Student: The target is the S4 RNA-binding domain of tyrosine--tRNA ligase from Amoebophilus asiaticus.

Target sequence: EHMLDLVASTGFGIMFNSKGEVRRAIQEGSLSVNKEKITDPLQKPNLKLLQDKYLLVQRGKKHHYLIKV

Starting minibinder: SNEIIASIYDKEEAERIFKAADSPERTVKIGNIEVKVRELREGGEEYAVRLFTYRGRTYAVRSLPDDSDVVLDVVKILQ

A model of the two together, with the target as the first chain:
């Protein structure tokens, strides 16, 4: 599973409506996960959870989502 | 599966989302943080919008009404 797939499947219809939208956000440099900008949609999502239970997804300047895993 | 449990807003966005809620405002204390709370209905679900200041910056957290402790986790993440 790639970062693109993880982000697209999380909160579908809320954060993003398609894998294409996620890919465009990555291309624009507007997607960050755990405060790190995502530059490769095909990277593996080997992320350390914040507080051992959360991912923080940021889309642009205005959209921050806390995801419980 | 992964679940979105909160949306976090800062500055003008925090104030805008808080003002957009329809319910009367109430004030609670969560840990050491004074928090203003309003409720809103979106997509057939009810949410609380919790507005607070942390280290001189205004934030709002939208989450389920019963999930007030998420504010404490958010401030730890914002550090």
């Amino acid at each position: 599973e790639h970062m693109l797939d993880l982000v697209a499947s999380t909160g579908f219809g809320i954060m993003f409506n398609s894998k294409g939208e996620v890919r465009r956000a990555i291309q624009e440099g507007s997607l960050s996960v755990n405060k790190e900008k995502i530059t490769d949609p095909l990277q593996k999502p080997n992320l350390k959870l914040l507080q051992d239970k959360y991912l923080l997804v940021q889309r642009g300047k205005k959209h921050h989502y806390l995801i419980k895993v | 599966s992964n679940e979105i449990i909160a949306s976090i807003y800062d500055k003008e966005e925090a104030e805008r989302i808080f003002k957009a809620a329809d319910s009367p405002e109430r004030t609670v204390k969560i840990g050491n943080i004074e928090v203003k709370v309003r409720e809103l209905r979106e997509g057939g679900e009810e949410y609380a919008v919790r507005l607070f200041t942390y280290r001189g910056r205004t934030y709002a957290v939208r989450s389920l009404p019963d999930d007030s402790d998420v504010v404490l986790d958010v401030v730890k993440i914002l550090q």

Every structure and outcome here is computed, not measured.

Can a mutant with histidine, lysine and leucine in place of binder Ile5, Ala6 and Gln79 out-bind the start, our reference?

Tutor: No, it is predicted to fall short. It has no reliable docking arrangement, so contacts cannot show which substitution hurts.

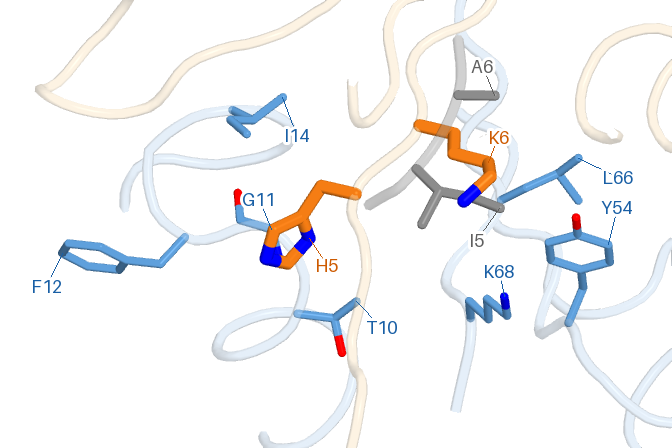
Histidine and lysine in place of binder Ile5 and Ala6, near target Tyr54 and Leu66, with old side chains gray, new ones orange and target residues blue. Dashes in these pictures mark polar contacts in a single prediction; some don't hold up in repeat predictions, and the text doesn't count them.

Student: How does isoleucine in place of binder Ala6 rate?

Tutor: Beneficial, by prediction, so this becomes the reference. Isoleucine keeps alanine's backbone hydrogen bond to target Leu66 and adds packing against Leu66 and Tyr54. Covering more hydrophobic surface probably helps, although the binder also shifts.

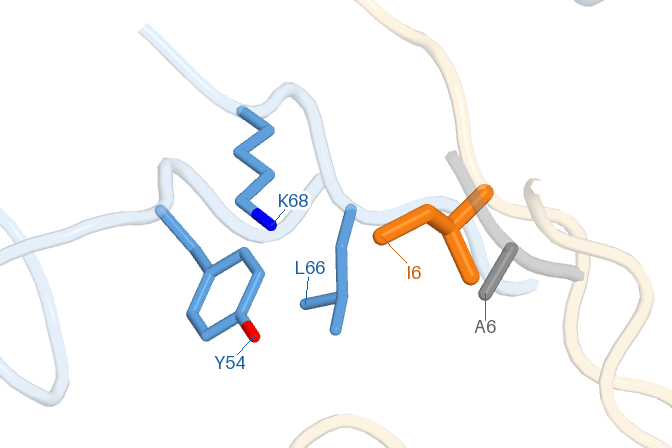
Isoleucine in place of binder Ala6, near target Tyr54 and Leu66.

Student: Are glutamates in place of binder Asp67 and Asp69, with tyrosine in place of Asp73, an improvement?

Tutor: No, a large predicted regression. In the reference, Asp67 forms a salt bridge with target Lys68, and the other two aspartates with target Lys53. The mutant cannot be placed confidently, leaving those bridges' fate unknown.

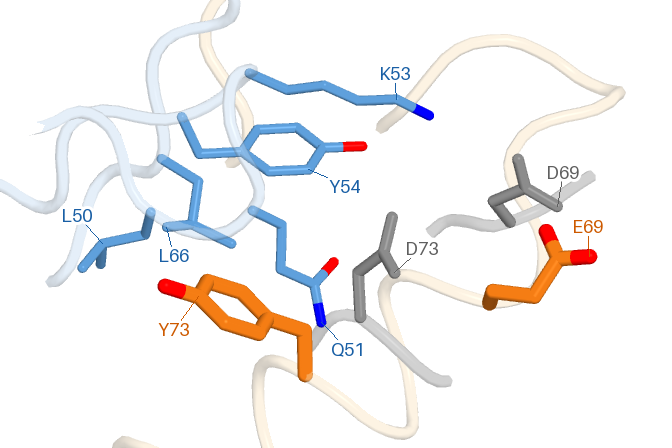
Tyrosine and glutamate in place of binder Asp73 and Asp69, near target Lys53 and Tyr54.

Student: With tryptophan, serine and leucine in place of binder Glu3, Ile6 and Asp73, do we lose affinity?

Tutor: Yes, predicted affinity falls sharply. Tryptophan reaches target Val69, but serine loses isoleucine's packing, and leucine gives up the salt bridge to target Lys53 and hydrogen bond to Tyr54. Those losses may outweigh the new nonpolar contacts.

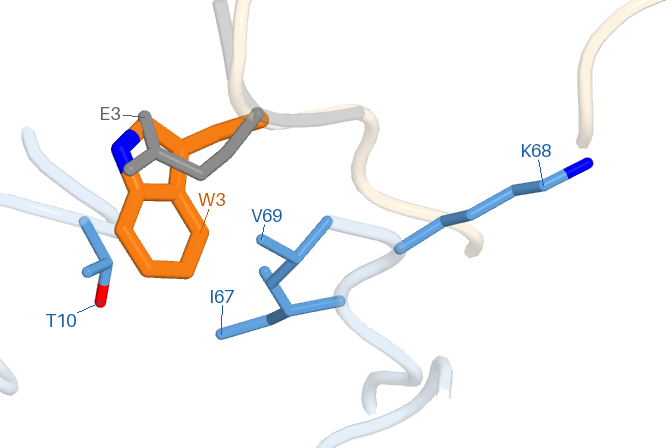
Tryptophan in place of binder Glu3, near target Thr10, Ile67 and Val69.

Student: Is binding better with alanine, lysine and arginine in place of binder Asp10, Ile77 and Leu78?

Tutor: No, it is modelled as far worse, with no dependable pose. Ile77 and Leu78 normally cover a patch including target Leu50, Leu56 and Leu66, which probably accommodates charges poorly.

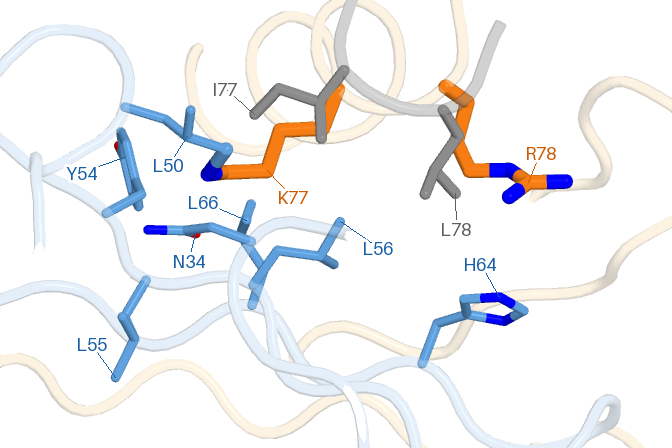
Lysine and arginine in place of binder Ile77 and Leu78, near target Leu50, Leu56 and Leu66.

Student: Against the reference, does binding improve with leucine, tyrosine and glutamine in place of binder Ser7, Asp67 and Asp69?

Tutor: No, predicted binding declines. The binder shifts, leucine gains a backbone bond to target His64, and tyrosine hydrogen-bonds to target Tyr54. However, the aspartates' salt bridges to target Lys68 and Lys53 disappear, perhaps costing more.

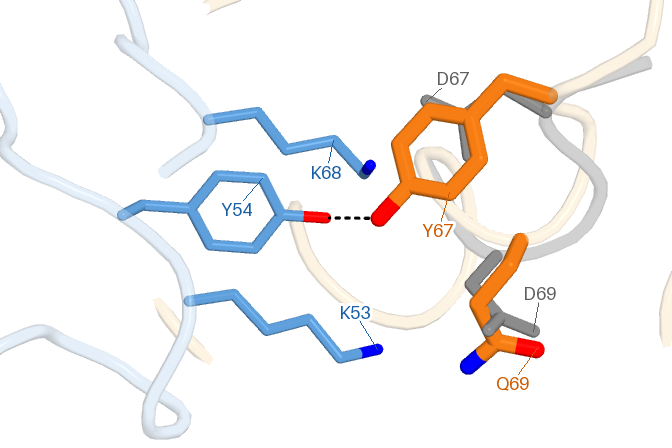
Tyrosine and glutamine in place of binder Asp67 and Asp69, near target Lys53, Tyr54 and Lys68.

Student: Can a mutant with serines in place of binder Glu3 and Asp73, and leucine in place of Ile6, out-bind the reference?

Tutor: No, it is predicted to fall far short. Leucine, branched differently from isoleucine, only grazes the target, and both salt bridges to target Lys53 vanish. Either change could contribute.

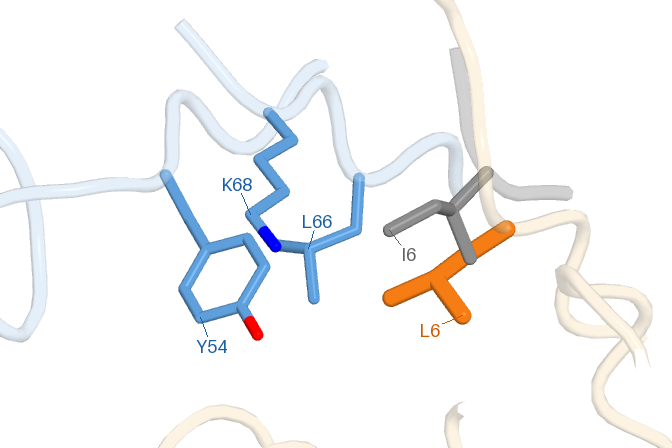
Leucine in place of binder Ile6, near target Tyr54 and Leu66.

Student: Rate leucine, threonine and methionine in place of binder Glu13, Lys76 and Ile77.

Tutor: Very harmful, by prediction. In the reference, Glu13 has no steady contact, Lys76 meets target Gln51, and Ile77 nestles against target Leu50, Tyr54 and Leu66. The mutant's placement is too uncertain to identify a cause.

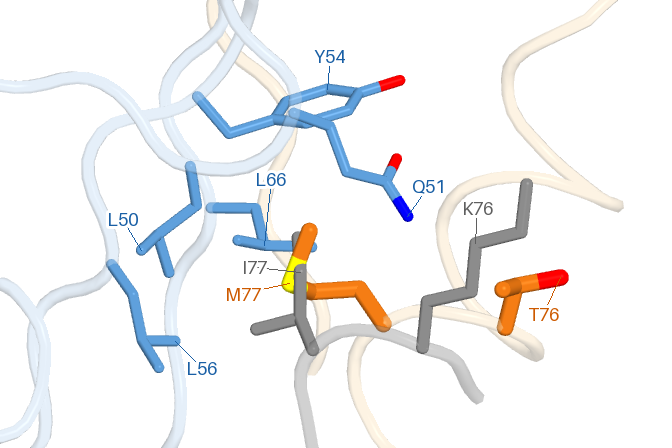
Methionine and threonine in place of binder Ile77 and Lys76, near target Leu50 and Gln51.

Student: Are arginine, alanine and tryptophan in place of binder Asn2, Ile6 and Tyr9 an improvement?

Tutor: Yes, a predicted improvement, and the new reference. Asn2 and Tyr9 lack steady contacts. In the shifted pose, arginine forms a salt bridge with target Glu1, hydrogen-bonds to Ser9 and Thr10, and lies against Leu6, Ile67 and Val69. Tryptophan rests on target His63. These gains may offset alanine's lost contact with target Tyr54.

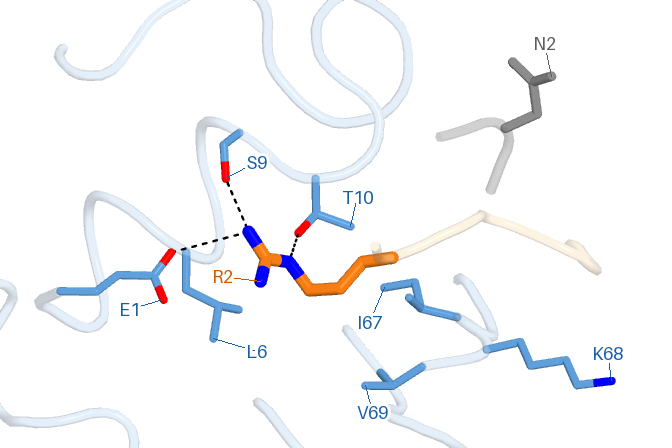
Arginine in place of binder Asn2, near target Glu1, Ser9 and Thr10, with the old binder overlaid on the new pose.

Student: With leucine in place of binder Glu42, do we lose affinity?

Tutor: Yes, computed affinity falls. Neither residue steadily touches the target. Binder Arg2 loses its hydrogen bond to target Thr10, but the contacts do not explain why.

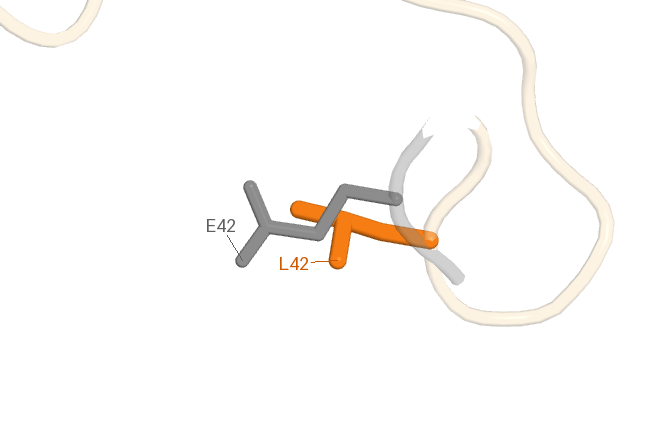
Leucine in place of binder Glu42, with no target residue close enough to draw.

Student: Is binding better with valine in place of binder Ile17?

Tutor: No, it is predicted to be about the same, so the reference stays. Neither side chain at this helix position engages the target steadily.

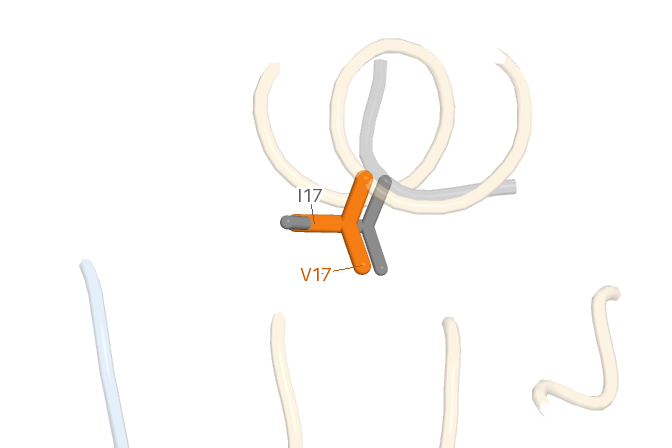
Valine in place of binder Ile17, with no target residue close enough to draw.

Student: Compared with the reference, does lysine in place of binder Arg2 improve binding?

Tutor: No, predicted binding declines steeply. Lysine keeps the charge and some packing, but loses the bonds to target Glu1, Ser9 and Thr10. That suggests the site needs arginine's longer reach and its guanidinium group, which donates hydrogen bonds from several nitrogens.

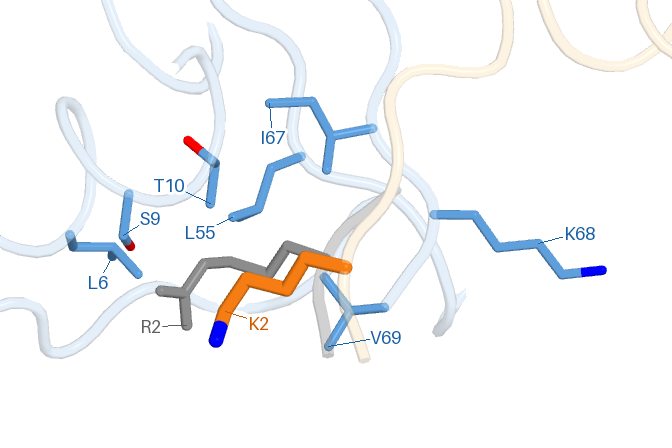
Lysine in place of binder Arg2, near target Leu6, Ser9 and Thr10.

Student: Can a mutant with threonine in place of binder Ile5 out-bind the reference?

Tutor: No, it falls far short in the prediction. Threonine retains the backbone bond to target Leu66 but loses packing against Leu66 and Tyr54, so it seems too small and polar. Binder Arg2 also loses hydrogen bonds.

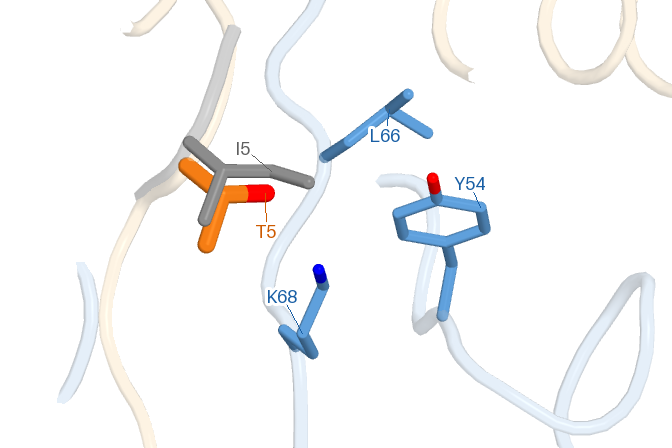
Threonine in place of binder Ile5, near target Tyr54, Leu66 and Lys68.

Student: Rate glutamate, asparagine and isoleucine in place of binder Asp10, Lys76 and Leu78.

Tutor: Predicted to be beneficial, and all three enter the reference. The longer glutamate hydrogen-bonds to target His64, which aspartate only brushes. Isoleucine turns glancing contacts into packing against target Leu56 and a backbone hydrogen bond to Lys35. Asparagine largely withdraws from target Gln51. No single substitution can take the credit.

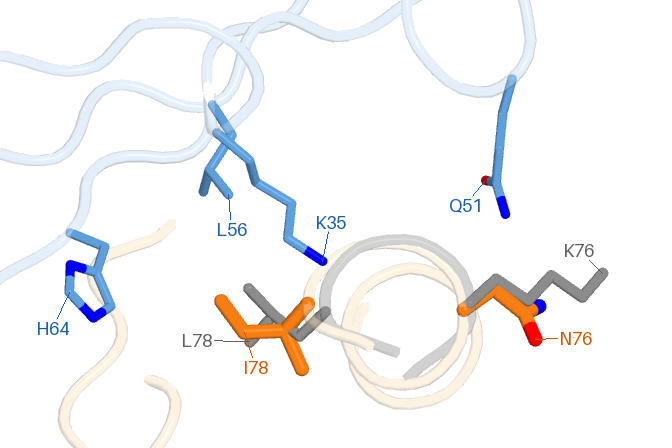
Isoleucine and asparagine in place of binder Leu78 and Lys76, near target Lys35, Gln51 and Leu56.

Student: Are asparagine, phenylalanine and leucine in place of binder Glu3, Ile4 and Ile5 an improvement?

Tutor: No, a large modelled regression. The backbone bond to target Lys68 passes from binder position 3 to 4. Phenylalanine abandons the patch around target Ile14, Met15 and Tyr65, while leucine leaves target Tyr54 and Leu66 for Ile14 and Ile67. The strand appears to slip out of register.

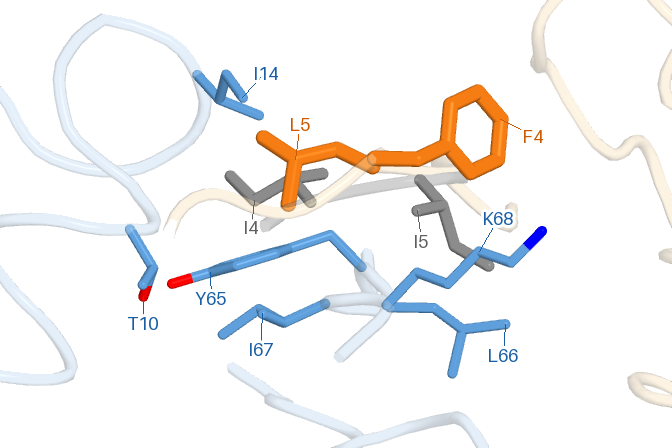
Phenylalanine and leucine in place of binder Ile4 and Ile5, near target Ile14 and Lys68, with the old binder overlaid on the new pose.

Student: With leucine, tyrosine and asparagine in place of binder Ala6, Arg62 and Asp73, do we lose affinity?

Tutor: Yes, expected affinity drops greatly, and no trustworthy pose emerges. In the reference, Ala6 sits against target Leu66, Asp73 hydrogen-bonds to target Tyr54, and Arg62 hardly reaches the target. Crowding or lost charge might be responsible.

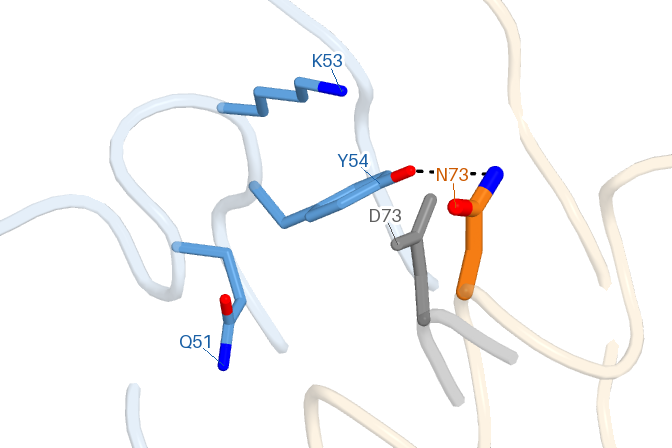
Asparagine in place of binder Asp73, near target Lys53 and Tyr54.

Student: Is binding better with tryptophan, leucine and tyrosine in place of binder Ser1, Ile5 and Ile78?

Tutor: No, it is predicted to be much worse, and the docking is uncertain. Ser1 is peripheral, whereas the isoleucines fit against target Leu66 and Leu56 respectively, so reshaping them is a plausible cause.

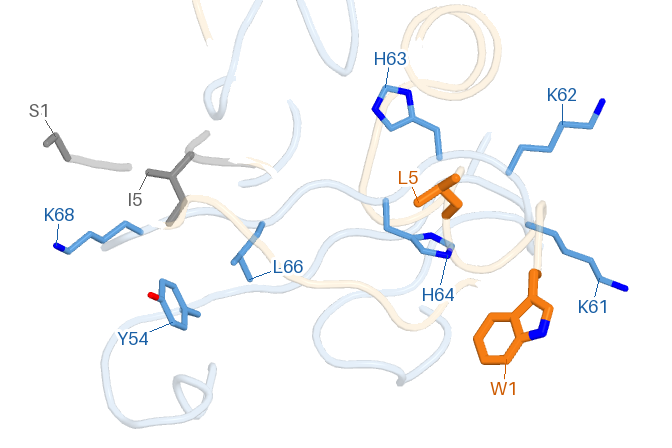
Leucine and tryptophan in place of binder Ile5 and Ser1, overlaid on the reference pose, with target Tyr54, His64 and Leu66.

Student: Against the reference, does phenylalanine in place of binder Ile5 improve binding?

Tutor: No, computed binding declines sharply. The ring still meets target Tyr54 and Lys68, and the backbone bond survives, but packing against target Leu66 is lost. Binder Arg2 also loses its bonds to target Ser9 and Thr10. Alongside the threonine mutant, this suggests that shape matters as well as hydrophobicity.

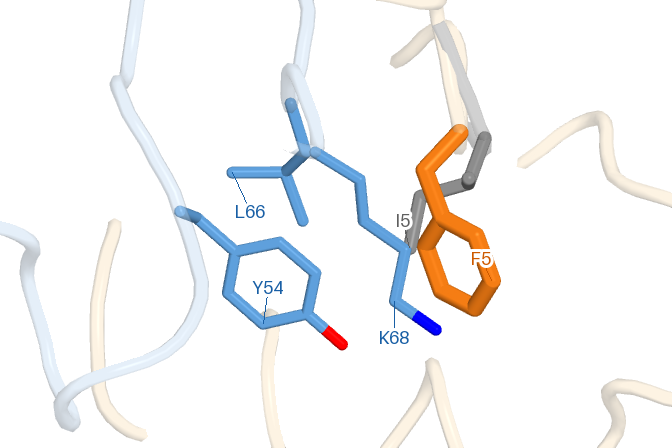
Phenylalanine in place of binder Ile5, near target Tyr54, Leu66 and Lys68.

Student: Which design is best overall?

Tutor: The one differing from the start by Arg2, Trp9, Glu10, Asn76 and Ile78, with far better predicted binding.

Its sequence: SREIIASIWEKEEAERIFKAADSPERTVKIGNIEVKVRELREGGEEYAVRLFTYRGRTYAVRSLPDDSDVVLDVVNIIQ

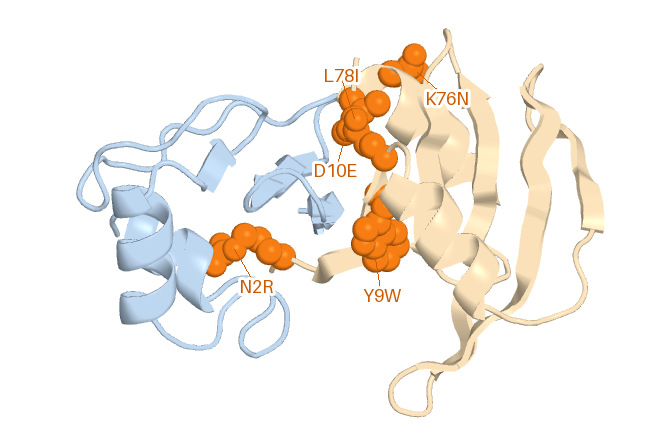
The final complex, with the target pale blue, the binder pale orange and side chains that differ from the start as orange spheres.

Student: What does this target want from a binder?

Tutor: The predictions favor a strand whose backbone pairs with target His64, Leu66 and Lys68. The clearest side-chain preferences, each tested alone, are binder Arg2, hydrogen-bonding to target Ser9 and Thr10, and the compact, hydrophobic binder Ile5, against target Tyr54 and Leu66. Binder position 6 accepts alanine or isoleucine, with isoleucine ahead in the starting background.

Evidence elsewhere comes from combined substitutions. It favors hydrophobic binder Ile4 against target Ile14 and Met15, and aromatic Trp9 and hydrogen-bonding Glu10 on the binder beside target His63 and His64. On the binder's helix, it favors acidic Asp73 by target Tyr54, and nonpolar Ile77 and Ile78 over the patch around target Leu50 and Leu56.

The predictions argue against lysine at binder position 2, polar or bulky residues at 5, charges at 77 and 78, and removing the acids facing the target's lysines.